The binder covered a patch of helices and adjoining loops on a response regulator from Nitrososphaerota, where exposed hydrophobic side chains sat among polar and acidic ones. Every statement about structure or binding here rests on computation, not experiment.

The target sequence, possibly one domain of the protein: MINSRILLVDDDIQFLEATEYMLRYENYDVITAKNGEEAIKKYKESKPDIVLMDLKMPVMNGYEAFFKIKKENPDAKIVFTSAYTINNEEFEKAKKTGLFGLLTKPFDLNELNSIIESKN

The starting binder, a 118-residue nanobody: QVQLVETGGGLVQAGGSLRLSCATSGFSIRYFSLGWYRQAPGKERELVASITSGGSTNYADSVKGRFTISRDNAKNTISLEMNSLKPDDTAVYYCNIILGRNRPLDNWGQGTQVTVSS

The two are predicted to dock like this:
């Protein structure tokens, strides 16, 4: 039985490769995307159980991707990842739109596992 | 492929010091917790020190105050500074990545032997 399906979105290739390897080792089904546009496409194709979305990315940032996915999929579970403390209008709007969580970089697999295993 | 290579072991007299190094390849360590384990003859492998991605450390009571774990994300290495060594510290020492649910990878390096003579 495959555990939860995770869409991992980040432009940091080393992060993607390492995290994908470790999550697959733990029997998660992992799909990766390198920007917001790719994330939207892969969300539609794979219907992941949770999305881990980096905010600062080229092509399309994480806020844009979040709102586009949520518009078509109101129940999507999307967690932002960020290296920065966030306090802006877009973040507040994302919270009101049903953002599932936030992980501040650097984080590790115990923090990630805790969010993935949350049923909220 | 993830690889873990431990170095720095050797023979030292009680009260002495050693510094162990763990070279990792196949991924960047900056996003993960790592730890040092040891296994004495006839005993189970035990975690002696750990360090989170953010740099927070934890130690087994038997080594607290004598051992210091550190990480160098740029070199993709972790280290264990061991001071005031005791014969009971004699073991093969291993590094590993700490996965979710605090599990190490099933893939271990060769380890490095530390022998502390009285």
């Amino acid at each position: 039985m495959i555990n939860s399906r995770i869409l991992l979105v980040d432009d940091d290739i080393q992060f993607l490769e390492a995290t994908e390897y470790m999550l697959r080792y733990e029997n998660y089904d992992v799909i990766t995307a390198k920007n917001g546009e790719e994330a939207i496409k892969k969300y539609k194709e794979s219907k992941p159980d949770i999305v881990l979305m980096d905010l600062k990315m080229p092509v399309m940032n994480g806020y844009e991707a979040f709102f586009k996915i949520k518009k078509e999929n109101p129940d999507a579970k999307i967690v932002f990842t960020s290296a920065y403390t966030i306090n802006n209008e877009e973040f507040e709007k994302a919270k009101k739109t049903g953002l599932f969580g936030l992980l501040t970089k650097p984080f590790d697999l115990n923090e990630l596992n805790s969010i993935i295993e949350s049923k909220n | 492929q993830v690889q873990l290579v431990e170095t720095g072991g050797g023979l030292v007299q009680a009260g002495g010091s050693l510094r162990l190094s763990c070279a990792t390849s196949g991924f960047s360590i900056r996003y993960f917790s790592l730890g040092w384990y040891r296994q004495a003859p006839g005993k189970e492998r035990e975690l002696v020190a750990s360090i989170t991605s953010g740099g927070s450390t934890n130690y087994a009571d038997s080594v607290k105050g004598r051992f210091t774990i550190s990480r160098d994300n740029a070199k993709n290495t972790i280290s264990l500074e061991m001071n005031s060594l005791k014969p009971d510290d004699t073991a093969v020492y291993y590094c590993n990545i700490i996965l979710g649910r605090n599990r190490p990878l099933d893939n271990w390096g060769q380890g490095t032997q530390v022998t502390v003579s009285s």

Numbering is sequential along each chain and follows no antibody scheme. At the start, the binder's CDR1 lay against target F15, A18 and M22 and hydrogen-bonded to D12. CDR2 reached the target loop around P106, CDR3 met target Y25, E26 and N110, and framework V2 rested on target Y21. This design served as the first lead.

The first variant combined F27→L, S28→A and F32→M in CDR1. Both phenylalanines had contacted target A18 and M22, with F32 also reaching L109, while S28 grazed Q14 and A18. The predicted consequence was improved binding, and all three mutations were carried forward. L27 lay against target E17, A18 and Y21, A28 met Q14, and M32 kept A18 and M22. Binder Y31 gained contact with target Q14 and A18, although S33 lost its hydrogen bond to target D108. Slimmer, more flexible side chains may have seated the loop better on the helix, but no single mutation could be credited.

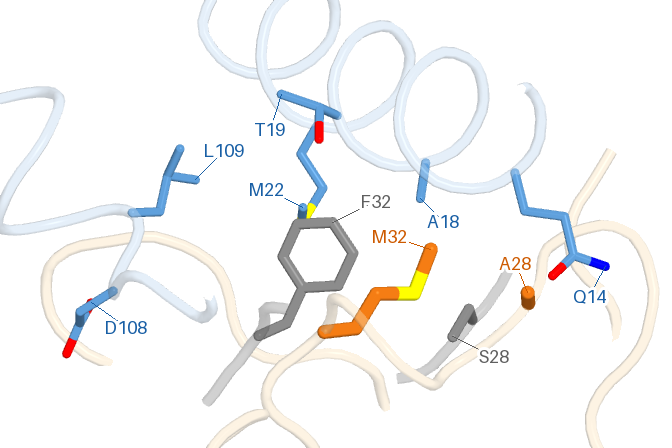
F32→M and S28→A near target Q14, A18, M22 and L109, with old side chains in gray, new ones in orange and target residues in blue. Each close-up shows one of several predicted models, with close polar atoms joined by dashes; a bond that most other predictions lack is treated as absent in the text.

G54→D changed a CDR2 glycine that had only brushed target P106. The modelled interaction lost strength against the current lead, which was retained. D54 found no lasting partner. Aspartate may have cost the loop some backbone freedom, or brought an unwelcome charge toward an acidic surface.

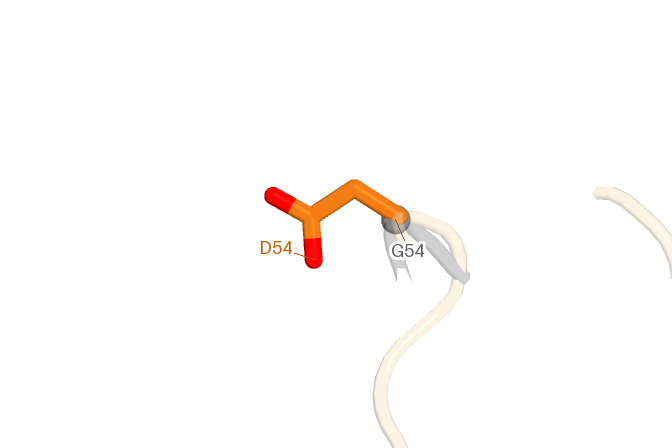
G54→D, with the old binder laid onto the new pose and no target residue close enough to draw.

Next came Y31→S, L99→F and G100→E. Y31 had hydrogen-bonded to target D12 and covered Q14, F15 and A18. In CDR3, L99 had contacted target M22, Y25 and L109, and the G100 backbone had bonded to E26. The mutations severely compromised predicted affinity and were dropped. The variant could not be placed reliably on the target, so its contacts were unknown. The lost ring, crowding at 99 and a new acid near target E26 were all plausible causes.

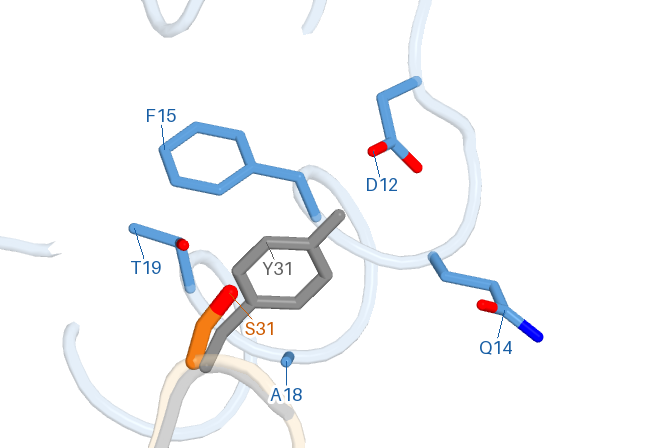
Y31→S near target D12, Q14, F15 and A18, with the variant laid onto the earlier design's pose.

R101→V replaced a CDR3 arginine whose backbone hydrogen-bonded to target N110. Computed binding held about level, and the current lead stayed. V101 made the same bond, though binder L99 lost target M22 and G100 lost its bond to E26. Since the contact at 101 ran through the main chain, the arginine side chain was probably dispensable.

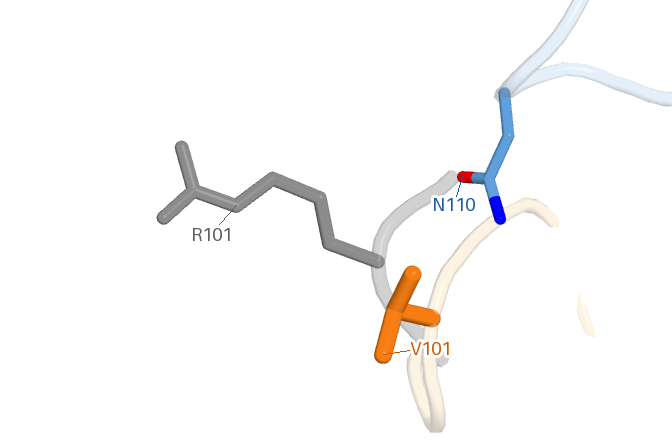
R101→V beside target N110.

L27→A, R30→Y and G54→A were tested together. L27 had lain against target E17, A18 and Y21, R30 had hydrogen-bonded to Q14, and G54 had skimmed P106. The predicted interaction was weaker than the current lead's, and the set was discarded. A27 made no consistent contact, while Y30 and A54 merely grazed target P106. New contacts from binder L99 to target E26 and from D106 to Y25 apparently did not offset what CDR1 had given up.

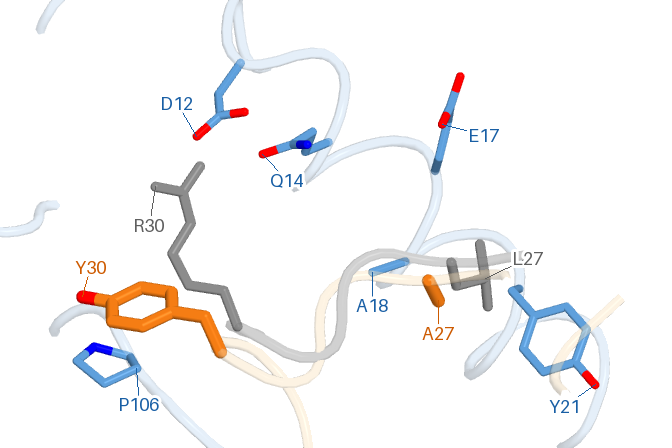
L27→A and R30→Y near target Q14, E17, A18, Y21 and P106.

Another variant carried L27→K, Y31→L and D106→Y. L27 and Y31 had covered the target helix from Q14 to Y21, with Y31 also bonding to D12, and binder D106 had hydrogen-bonded to target Y25 through backbone and side chain. Expected affinity fell sharply, and nothing was kept. No dependable binding arrangement emerged, perhaps because both CDR1 and CDR3 had lost their holds at once.

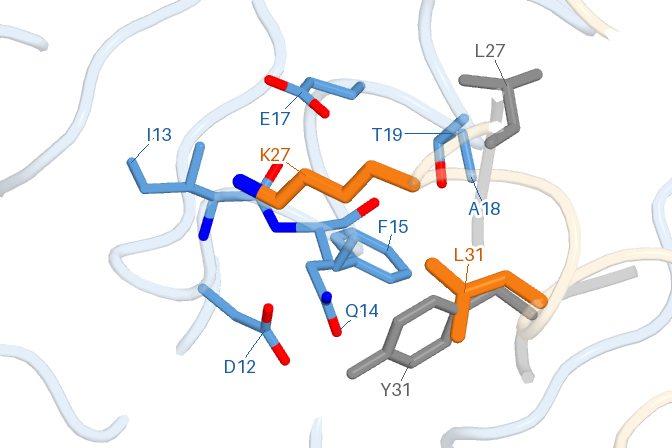
Y31→L and L27→K near target D12, Q14, F15, E17 and A18, with the variant laid onto the earlier design's pose.

Y31→T, made alone, replaced the ring that spanned target Q14, F15 and A18 and bonded to D12. Binding worsened in the model, and the current lead kept its tyrosine. T31 retained only target F15. Threonine also has a hydroxyl, but it was probably too short to reach D12 or cover the same surface.

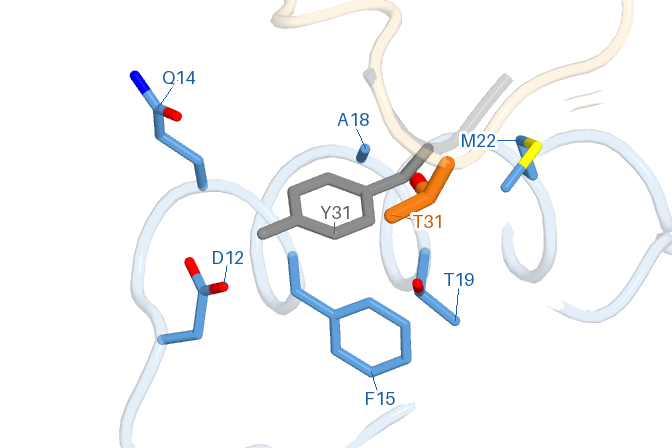
Y31→T near target D12, Q14, F15 and A18.

A28→S, G54→D and N102→G followed. A28 had rested on target Q14, G54 had lightly touched P106, and N102 had no regular partner. The computed interaction lost strength against the current lead, so none was adopted. S28 still met target Q14, while D54 and G102 just brushed P106 and N110, respectively. Binder Y31 lost target A18, and G100 lost its bond to E26. G54→D had been unfavorable alone and may have accounted for the decline.

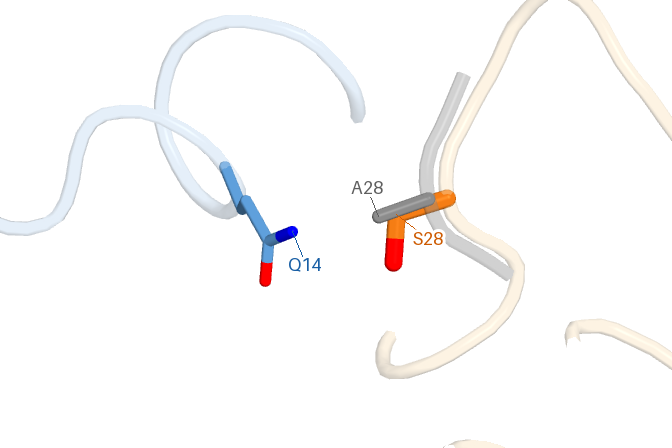
A28→S beside target Q14.

Y31→W was combined with L99→I and L105→F. Y31 had engaged target D12, Q14, F15 and A18, L99 had met M22, Y25 and L109, and binder L105 had leaned on Y25. These mutations compromised predicted affinity and were set aside. W31 contacted target F15, K105 and P106, and F105 reached both Y21 and Y25. However, I99 kept only target Y25, and the G100 bond to E26 disappeared. Branching close to the backbone may have kept isoleucine from reaching L109, though its effect was not isolated.

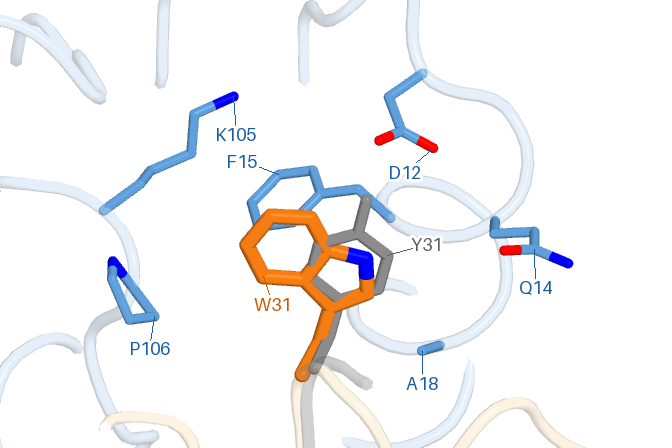
Y31→W near target D12, Q14, F15, K105 and P106.

Y31→W was also tried with R30→T and R101→V. R30 had bonded to target Q14, Y31 had bonded to D12 while covering Q14, F15 and A18, and the R101 backbone had bonded to N110. Predicted binding improved, and this variant became the current lead. T30 and V101 preserved their predecessors' hydrogen bonds, and W31 spanned target Q14, F15 and P106. Binder S53 settled against target P106, and L99 formed a backbone-to-backbone hydrogen bond with target L109. Contacts from L27 to target E17, L99 to M22 and G100 to E26 were lost. The larger ring may have helped by bridging helix and loop. R101→V had been neutral alone, which pointed toward the CDR1 pair without separating them.

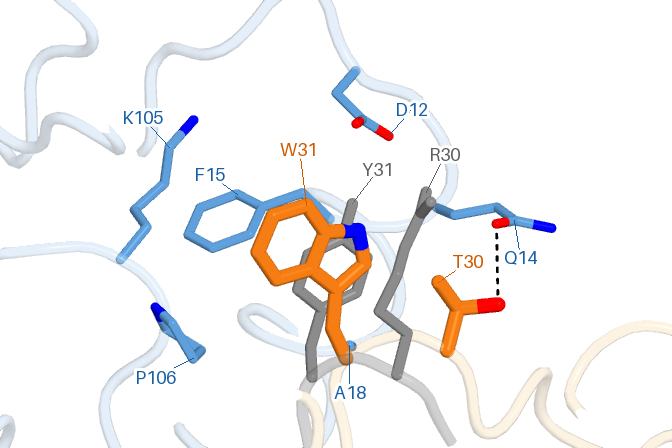
Y31→W and R30→T near target D12, Q14, F15, K105 and P106.

The next mutations were W31→V, L99→F and V101→Y. W31 had covered target Q14, F15 and P106, L99 had contacted Y25 and L109 and bonded to the L109 backbone, and V101 had bonded to N110. The modelled interaction was far weaker than that of the current lead, which stood. The binder shifted on the target. V31 met target F15 and A18, F99 met M22, Y25 and L109 without the backbone bond, and Y101 grazed N110 and E117. Binder T30 also lost its bond to target Q14. Shrinking one anchor while enlarging another probably disturbed the fit.

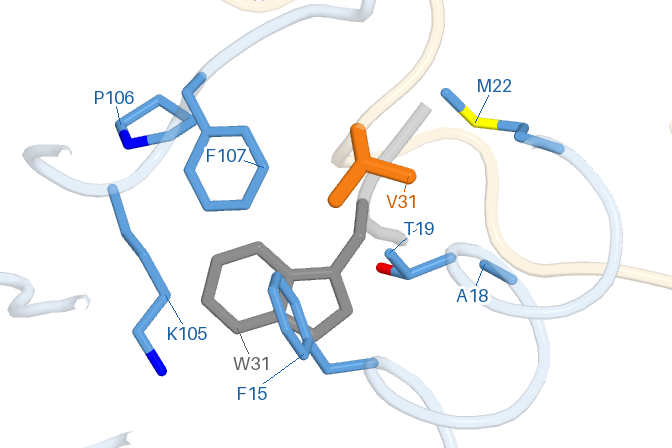
W31→V near target F15, A18, K105 and P106.

L27→M changed a leucine that now rested on target Y21. The mutation compromised computed affinity and was not kept. M27 touched target A18 as well as Y21, but binder S53 lost target P106, and the backbone bonds from L99 to target L109 and from V101 to N110 vanished. The longer side chain may have nudged the binder away from those distant contacts.

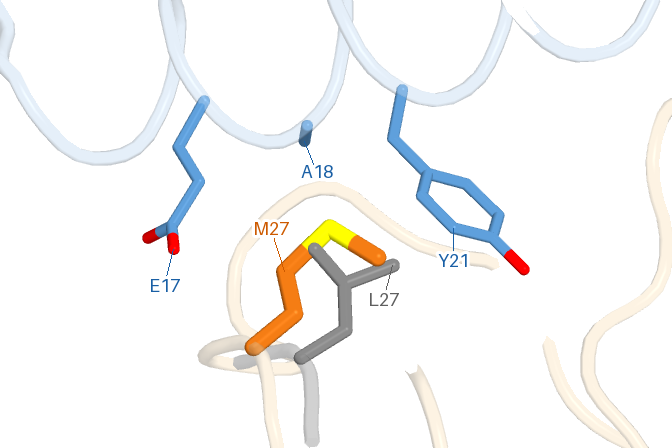
L27→M near target E17, A18 and Y21.

L27→I, S53→G and L99→V altered all three CDRs. L27 had contacted target Y21, S53 had contacted P106, and L99 had engaged Y25 and L109. Binding was predicted to worsen, leaving the current lead in place. I27 kept target Y21, but G53 only skimmed P106, V99 kept just Y25, and V101 lost its bond to N110. Binder M32 and R103 gained target Y21 and Y25, respectively. Like isoleucine earlier, valine at 99 missed L109, a possible source of the loss.

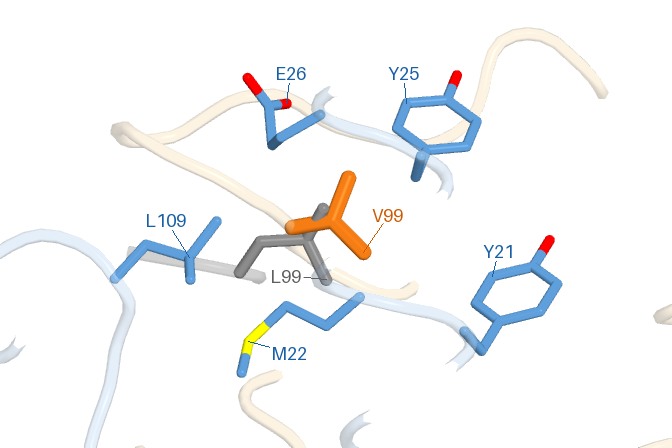
L99→V near target Y21, M22, Y25 and L109.

L27→F restored the starting residue where leucine had met target Y21. The predicted interaction lost a great deal of strength against the current lead, and leucine stayed. F27 still touched target Y21, and only the V101 bond to target N110 was lost, so the contacts did not explain the size of the drop. The rigid ring may have been too bulky here, which suggested that F27→L had contributed to the first gain.

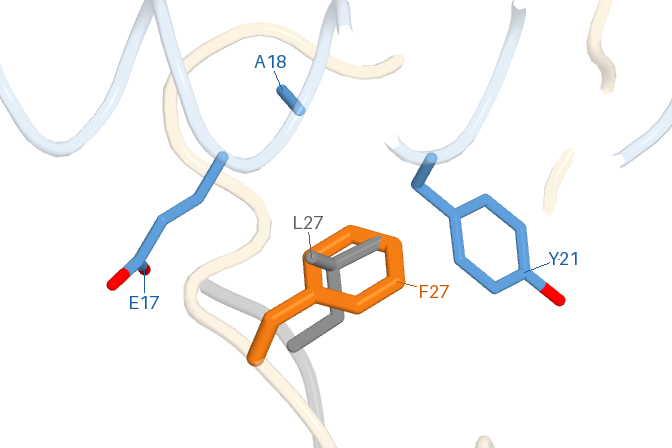
L27→F near target E17, A18 and Y21.

L27→I was then tested alone, again at the contact with target Y21. The mutation spared predicted affinity but did not displace the current lead. I27 kept that contact, and binder M32 gained target Y21 while S53 lost P106. An aliphatic side chain of leucine's size evidently sufficed, implicating S53→G or L99→V in the earlier combined decline.

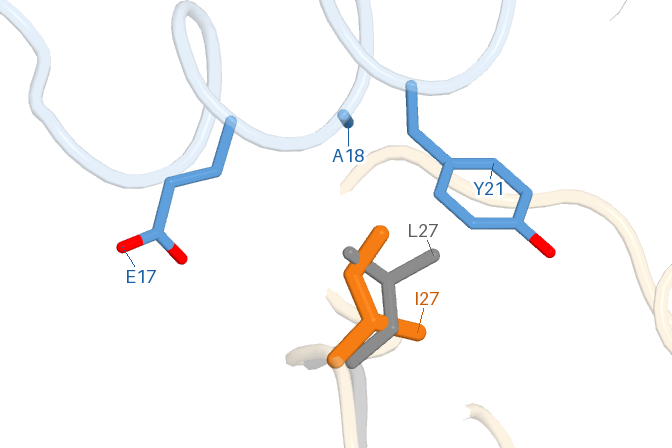
L27→I near target E17, A18 and Y21.

G100→S added a side chain where CDR3 had only brushed target D108, L109 and N110. Computed binding improved, and the variant became the current lead. S100 fitted against target D108 and N110 and hydrogen-bonded to N110. A small hydroxyl group seemed well suited to this polar edge, outweighing the loss of the S53 contact with target P106 and the V101 bond to N110.

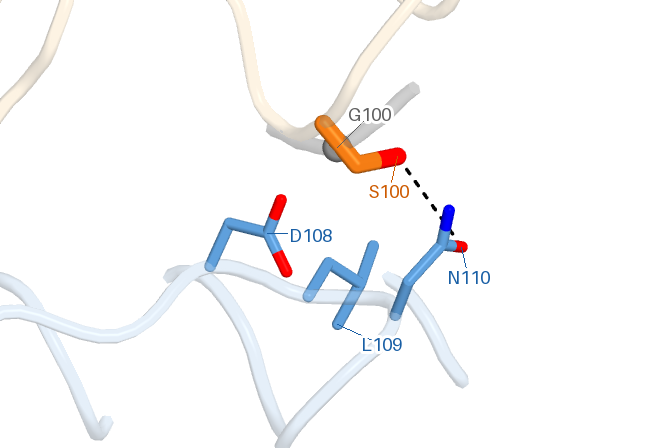
G100→S near target D108, L109 and N110.

L27→V shortened a side chain that, in the current lead, touched target E17 and Y21. The modelled interaction weakened, and the mutation was dropped. V27 merely grazed target E17 and A18, and binder M32 traded target M22 for Y21. Valine was probably too short to reach the Y21 ring.

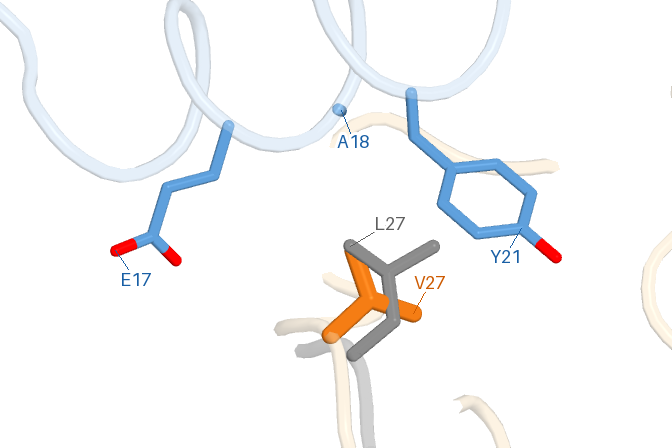
L27→V near target E17, A18 and Y21.

S100→T, L105→I and D106→S were made together in CDR3. S100 had met target D108 and bonded to N110, L105 had lain against Y21 and Y25, and D106 had hydrogen-bonded to Y25. The mutations compromised expected affinity and were not adopted. T100 kept the bond to target N110 and touched L109 instead of D108. I105 kept only target Y21, and S106 had no stable partner. Releasing Y25 was the likeliest cost, though the three effects were not separated.

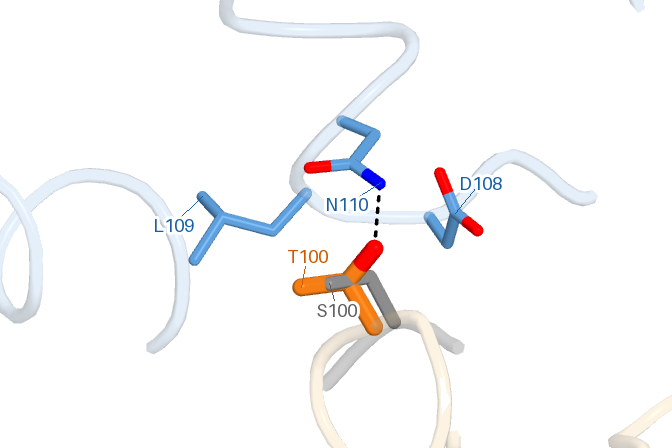
S100→T near target D108, L109 and N110.

The best design overall was the lead produced by G100→S, carrying F27→L, S28→A, R30→T, Y31→W, F32→M, G100→S and R101→V. It was predicted to bind far better than the start, with a confidently modelled interface.

Its sequence: QVQLVETGGGLVQAGGSLRLSCATSGLAITWMSLGWYRQAPGKERELVASITSGGSTNYADSVKGRFTISRDNAKNTISLEMNSLKPDDTAVYYCNIILSVNRPLDNWGQGTQVTVSS

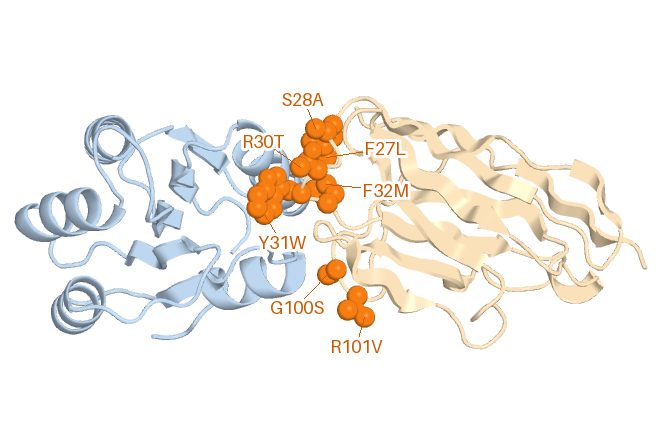
The whole final complex, with the target in pale blue, the binder in pale orange and side chains that differ from the start as orange spheres.

The predictions favored an interface carried by CDR1 and CDR3. In CDR1, they favored a large aromatic with a hydrogen-bond donor at 31, where the final tryptophan bonded to target D12 and covered Q14, F15, K105 and P106. Position 27 called for leucine or isoleucine against target Y21, since valine and methionine did worse and phenylalanine much worse. A28 and T30 at target Q14, and M32 over A18 and M22, belonged to favorable combinations but were never tested singly.

In CDR3, the predictions favored a small hydrogen-bonding side chain at 100, with serine facing target D108 and N110. They also supported keeping L99 against target Y25 and L109, L105 against Y21 and Y25, and D106 bonded to Y25, although these positions were changed only in combinations. Binder R103 formed a salt bridge with target E26, while 101 accepted arginine or valine. The changes to avoid, on these predictions, were a small or nonaromatic residue at 31, a poorly sized one at 27, aspartate at 54, and substitutions that let go of target Y25 or L109.